# A nanobody against a winged helix-turn-helix regulator

A tyrosine on a loop stands out in this site, which is otherwise mostly helical and rich in charged side chains. The target is a winged helix-turn-helix transcriptional regulator from a Clostridiales bacterium, and the binder is a nanobody. All structures and binding outcomes here are computed rather than measured.

Target sequence: MSDRKNKYGTNVLDKNEHIPQRQEGNAEPKMTPIRMINEVSRLFWEVAHERYPNDMMQNSYRLILIQLAIREGRSQLELAQSTHLKPPTISVTLQKMEADGLVVRYIDRDDMRTTRVYLTEKGRDFNRRVQSVIKAVDEIATSGMTEEETETLYKILSKIRQNLTEAKSQ

Starting nanobody: QVQLVESGGGLVQSGDSLRLSCTASGRTSGIRLMGWYRQAPGKRRELVADILSSGSADYADSVKGRFTISRDNTKDTVYLQMNSLKPEDTAVYYCNALDLKTFKDYWGKGTQVTVSS

Predicted starting complex, target first:
Amino acid sequence: MSDRKNKYGTNVLDKNEHIPQRQEGNAEPKMTPIRMINEVSRLFWEVAHERYPNDMMQNSYRLILIQLAIREGRSQLELAQSTHLKPPTISVTLQKMEADGLVVRYIDRDDMRTTRVYLTEKGRDFNRRVQSVIKAVDEIATSGMTEEETETLYKILSKIRQNLTEAKSQ
Amino acid sequence: QVQLVESGGGLVQSGDSLRLSCTASGRTSGIRLMGWYRQAPGKRRELVADILSSGSADYADSVKGRFTISRDNTKDTVYLQMNSLKPEDTAVYYCNALDLKTFKDYWGKGTQVTVSS
């Protein structure tokens, strides 16, 4: 093997040398902590949809309900920012949710350009049902983990979240 | 079709305990979540506690540490042990069962719990 290095300090494979590589098949990207987190998140929702198919579990409803359950009275702009949904999607979704009796909207008396969104009692009950599905799938995902493992995982993920949150502020 | 029958309500004094039970009958195989709601006069119905068939439970903040929910899957029965009862716990308590796939609810007729000071 040649000991030539590229600008990244890694060995360059000589064309006359075969070295077993960790990658399989086509040069798949290296698994990193963030790529693993994304894969786990994708699998979580695939399991949720397979085990608990319900058309009202659509992503936009769920994301909005979670944000309102944390703090009611969010503006449509705040909901777009926190859910990462585009403003037209938020507007259409809120119209549907209001027609379904899940939310009510009021113009802010102190800022007439702002519409504030609140859960109805039906909306709070619907969010409970959504959260119960999430809990059931979370139990599948964490099956066999000890309390210590779960606590450690939370601490690690919280550190990652903090690092990323601080990076956004700068 | 699922029917829920509650029992165990009554009149007690502040600081006393009560145990509620609720038995599900009928087509219960799809029921994964069972729990208790309560409604005091003039107030909205609120969740008290629920429990998945796995045994994983959640509680309203107002009852944490005082109430314990448990479940016997072989009897399709859920229990609510209510300790250190307060006058604020006075309400009609309703059993609820939820099919997580369809979001269809089943409700009991309710049992009165009255806590005098």

Numbering runs sequentially along each chain and follows no antibody scheme. Each candidate is built from, and compared with, the incumbent, the best design so far. Residues belong to the nanobody unless assigned to the target.

## Around the three binding loops

How does L33F/S56A, in CDR1 and CDR2, fare? Predicted binding is reduced. L33 only brushes target R128 and S132, while S56 hydrogen-bonds to target K135 and E139. The candidate has no reliable pose, so added bulk or the lost hydroxyl could be responsible.

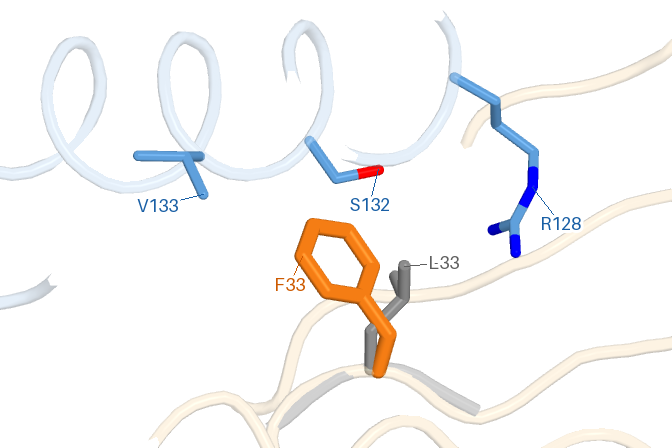
L33F is overlaid near target R128, S132 and V133, with the old side chain gray, the new one orange and target residues blue. Here and below, any dashes link polar atoms that lie close in one sampled model; the text goes by what most predictions agree on, which may be fewer bonds.

What follows from R32K/T102P, in CDR1 and CDR3? The pair is predicted to be harmful. R32 has no stable partner and T102 just grazes target N54, so contacts explain little. Proline may restrict the loop, but the new pose is uncertain.

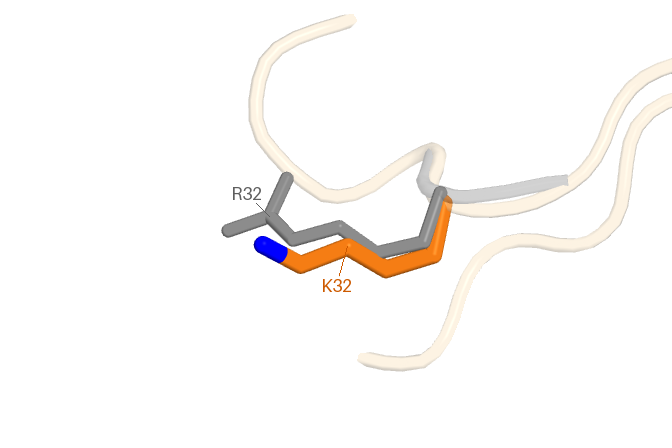
R32K is overlaid on the incumbent's pose, with no target residue close enough to draw.

And T102Q alone? Predicted binding is improved, making this the incumbent. Glutamine gives up the faint touch on target N54 and finds no lasting partner, while the F103 backbone hydrogen bond to target R129 disappears. The contacts do not explain the gain.

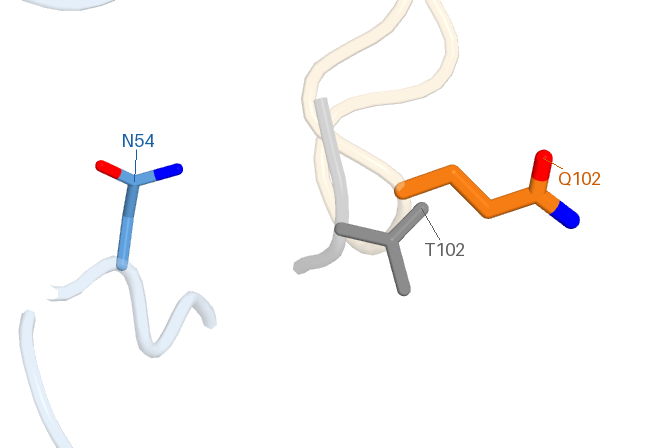
T102Q is shown with target N54.

## Along the target's charged residues

What does D105E do in CDR3? It sharply reduces predicted binding. D105 forms salt bridges with target R128 and R129, and the candidate cannot be placed with confidence. Since the charge is kept, the extra length may fit poorly in this particular incumbent.

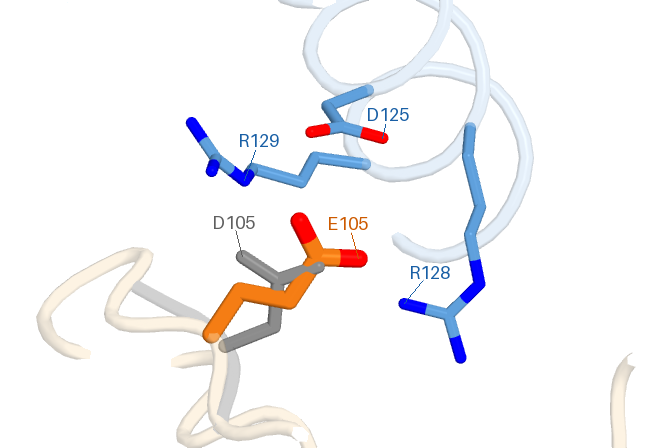
D105E is overlaid beside target D125, R128 and R129.

How does CDR2 respond to S54Q/D58S? The pair is predicted to be very harmful. S54 hydrogen-bonds to target E139, and D58 pairs with target K135. No dependable pose emerges. Losing the acid opposite that lysine is a plausible cause, though the longer glutamine may contribute.

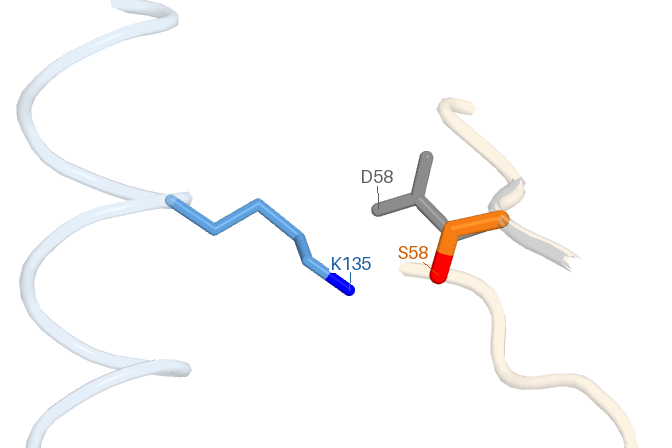
D58S is overlaid beside target K135.

What about S56K, in the same loop? This change is predicted to be helpful and is carried forward. Serine by now scarcely reaches target E139, whereas lysine lies against it and forms a salt bridge with target D138. A long, positive side chain seems to suit these acids. L52 also gains contact with target E139, and framework W107 with target R128.

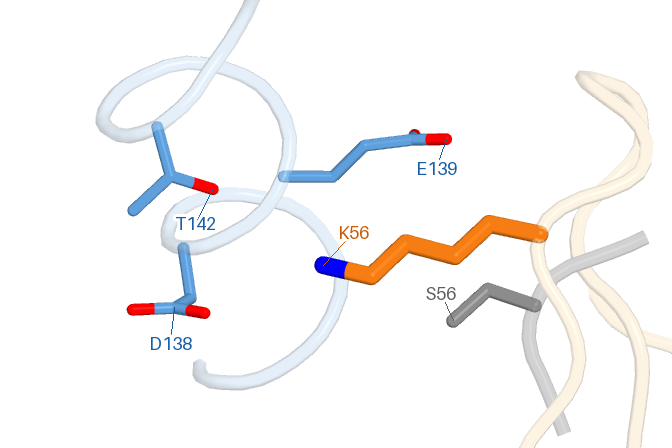
S56K is shown with target D138, E139 and T142.

Where does L100Q/D105H, in CDR3, lead? Predicted binding is greatly reduced. L100 rests on target Y52, S132 and V133, while D105 bridges target R128 and R129. The candidate, whose pose is unresolved, makes a hydrophobic contact polar and removes an acid. Either could be costly.

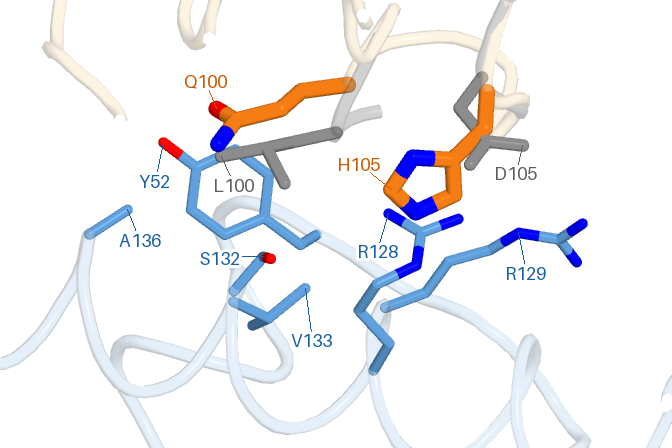
L100Q/D105H is overlaid among target Y52, R128, R129, S132, V133 and A136.

What happens with S53H/D105E, spanning CDR2 and CDR3? Predicted binding is improved, and both changes enter the incumbent. S53 has no regular partner, but H53 makes a backbone hydrogen bond to target E139, and E105 keeps both arginine salt bridges. The pose shifts, bringing L33 and D50 against target K135 and parting K56 from target D138 and E139. D105E alone was predicted to be very harmful, so its effect appears to depend on context, which now includes H53 and K56.

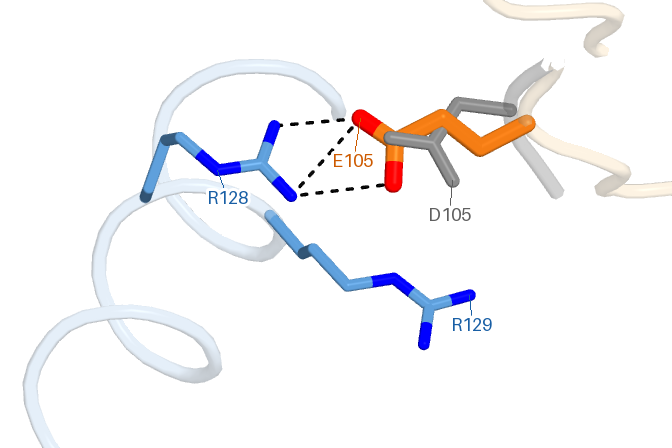
D105E is shown with target R128 and R129, the old binder laid onto the new pose.

How does D50Y in CDR2 compare? It is predicted to be strongly harmful. The salt bridge from D50 to target K135 gives way to a tyrosine hydrogen bond and packing against target S132. The pose moves, and framework R44 loses its salt bridge to target E121. L100 gains contacts, but these apparently cannot offset the lost charge pairs.

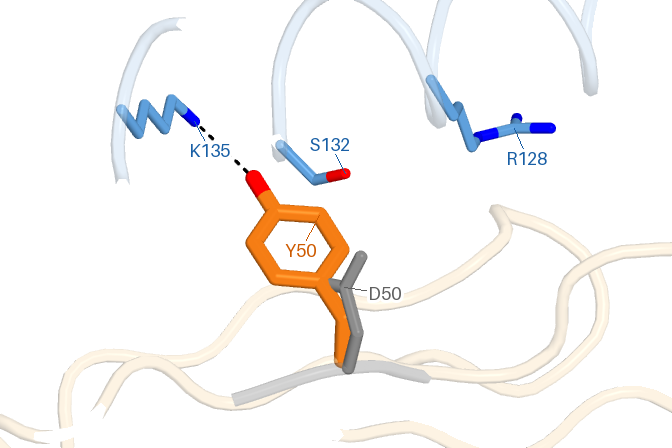
D50Y is shown with target R128, S132 and K135, the old binder laid onto the new pose.

What of nearby L52H? Predicted binding is steeply reduced. Leucine lies against target K135 and E139, probably along their hydrocarbon stems. A flat, more polar histidine may fit that surface badly, though there is no trustworthy pose to check.

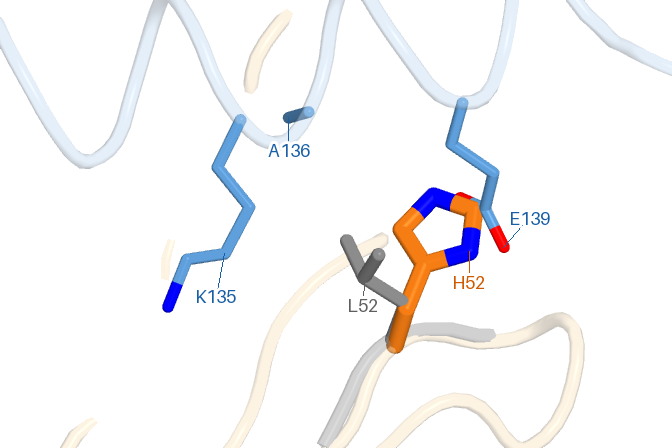
L52H is overlaid near target K135, A136 and E139.

## CDR3 between the target's loop and helices

What is the effect of D99I/K101D? The pair is predicted to be helpful, and the candidate becomes the incumbent. Neither old residue holds a steady contact, nor does I99, and D101 only skims target R51. Elsewhere, Q102 gains a backbone-to-backbone hydrogen bond with target R51, L100 meets target V133, and R32 meets target I140, although L98 and F103 lose some packing. The benefit may come from the loop resettling, and neither change can be credited alone.

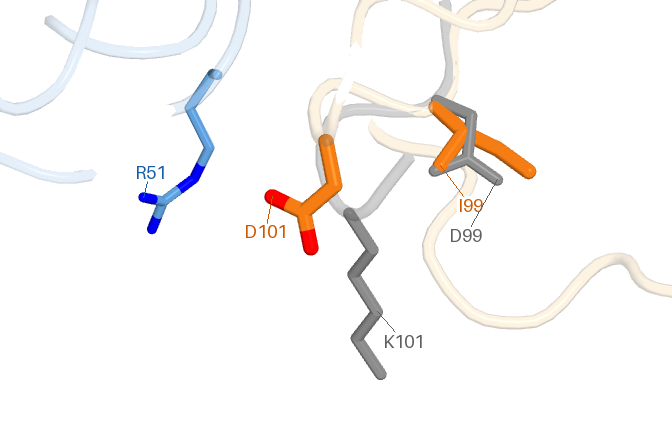
D99I/K101D is shown with target R51.

How does H53A/L100V turn out? Predicted binding is essentially unchanged, so the incumbent stays. H53 now only brushes target E139, and alanine makes a backbone hydrogen bond there. Valine keeps leucine's contacts with target R51, V133 and A136 but misses target V137. A smaller hydrophobic residue seems adequate in this pairing.

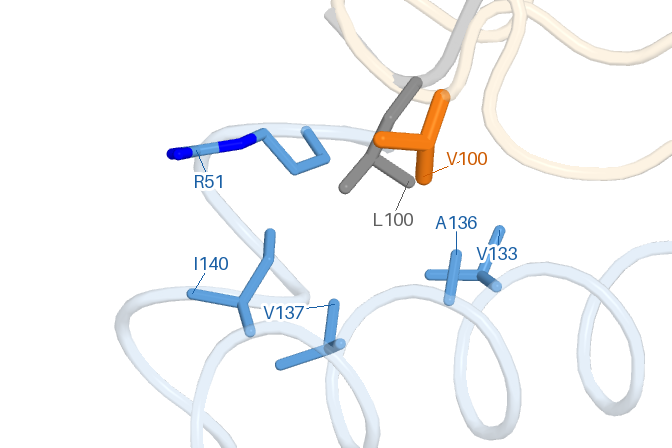
L100V is shown with target R51, V133, A136, V137 and I140.

What does E105W bring? A large reduction in predicted binding follows. Tryptophan settles against target R129 and S132 but sacrifices glutamate's salt bridge with target R128, and Q102 loses its hold on target R51 and P53. Bulk seems a poor substitute for negative charge here.

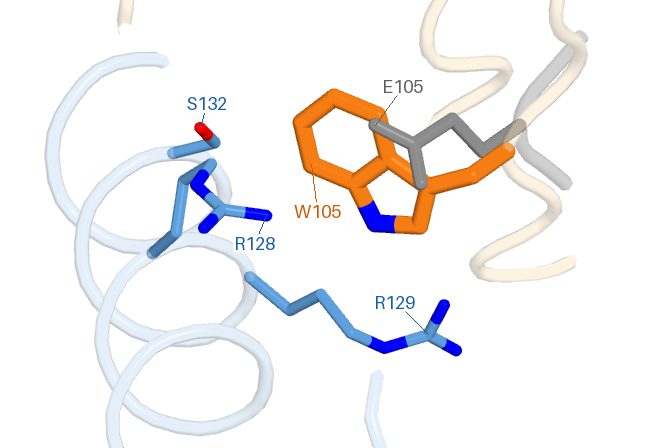
E105W is shown with target R128, R129 and S132.

And L100R/F103Y? Together they are predicted to be severely harmful. L100 sits against target R51, V133, A136 and V137, while F103 contacts target Y52, R129 and V133. Arginine would put positive charge on a largely nonpolar patch beside another arginine, and tyrosine adds a hydroxyl to accommodate. With no reliable pose, both remain suspects.

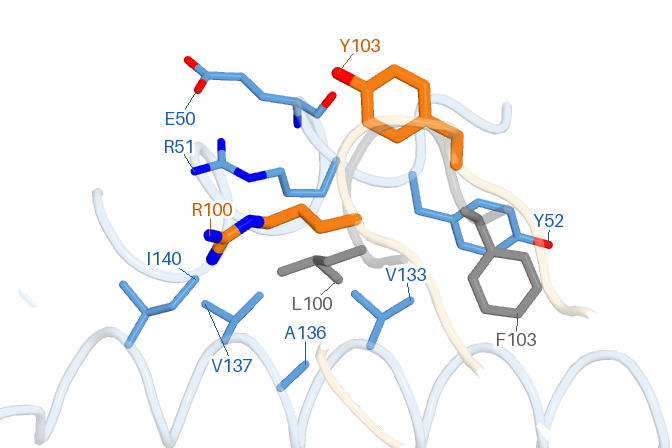
L100R/F103Y is overlaid among target residues including R51, Y52, V133, A136 and V137.

## CDR1 against the helix

How does L33I perform? It is predicted to be harmless, but the incumbent is retained. Isoleucine touches target S132 and K135 just as leucine does, consistent with their similar size and hydrophobicity.

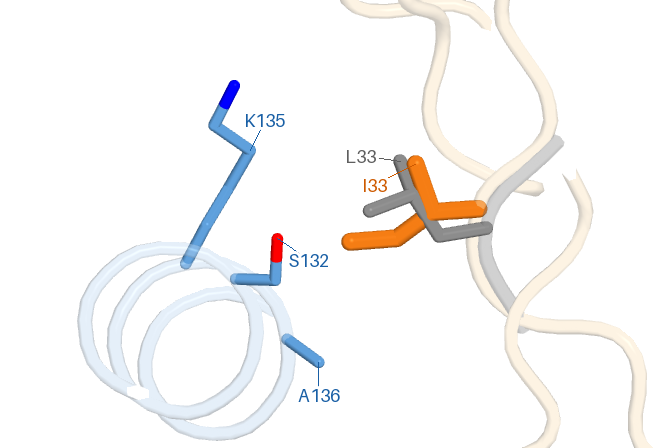
L33I is shown with target S132, K135 and A136.

What comes of L33H/F103I, in CDR1 and CDR3? Predicted binding is heavily reduced. Histidine replaces the aliphatic contact with target S132 and K135, and isoleucine removes the ring lying against target Y52, R129 and V133. The pose is uncertain, and either change could account for the drop.

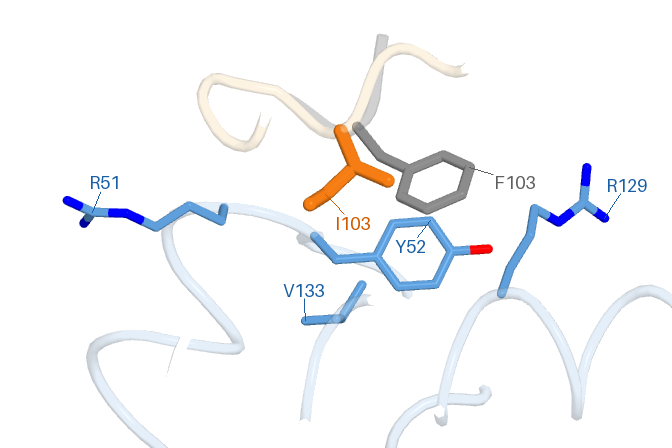
F103I is shown with target R51, Y52, R129 and V133.

## The whole interface

The best design carries S53H/S56K/D99I/K101D/T102Q/D105E. Its predicted binding is greatly improved over the start, and its interface is modelled with moderate confidence.

Final nanobody: QVQLVESGGGLVQSGDSLRLSCTASGRTSGIRLMGWYRQAPGKRRELVADILHSGKADYADSVKGRFTISRDNTKDTVYLQMNSLKPEDTAVYYCNALILDQFKEYWGKGTQVTVSS

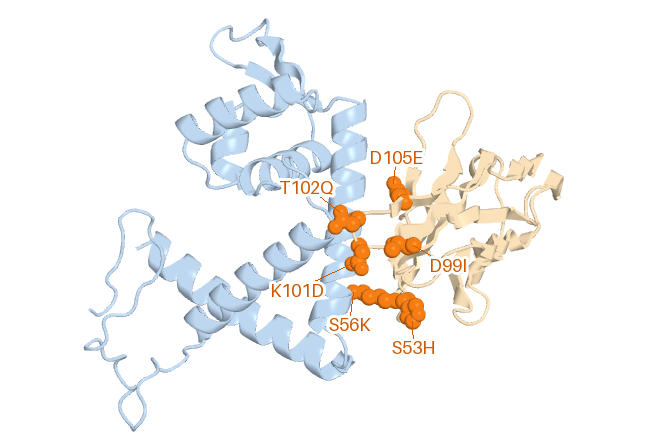
The final complex shows the target in pale blue, the binder in pale orange and the changed side chains as orange spheres.

The predictions favor hydrophobic packing flanked by complementary charges. In CDR3, that means leucine or perhaps valine at 100 against target V133 and A136, phenylalanine at 103 beside target Y52, and a loop whose backbone at Q102 and F103 bonds to target R51. Around target K135 and E139, they favor leucine or isoleucine at 33, leucine at 52 and a hydrogen-bonding serine at 54. Acids at 50 and 58 pair with target K135, and an acid at 105 pairs with target R128, its preferred length apparently depending on context.

The predictions argue against trading the acids at 50 and 105 for aromatic bulk, or placing histidine at 52. Polar residues at 33 and 100, replacements for F103 and loss of D58 also look unfavorable, though that evidence comes only from paired changes.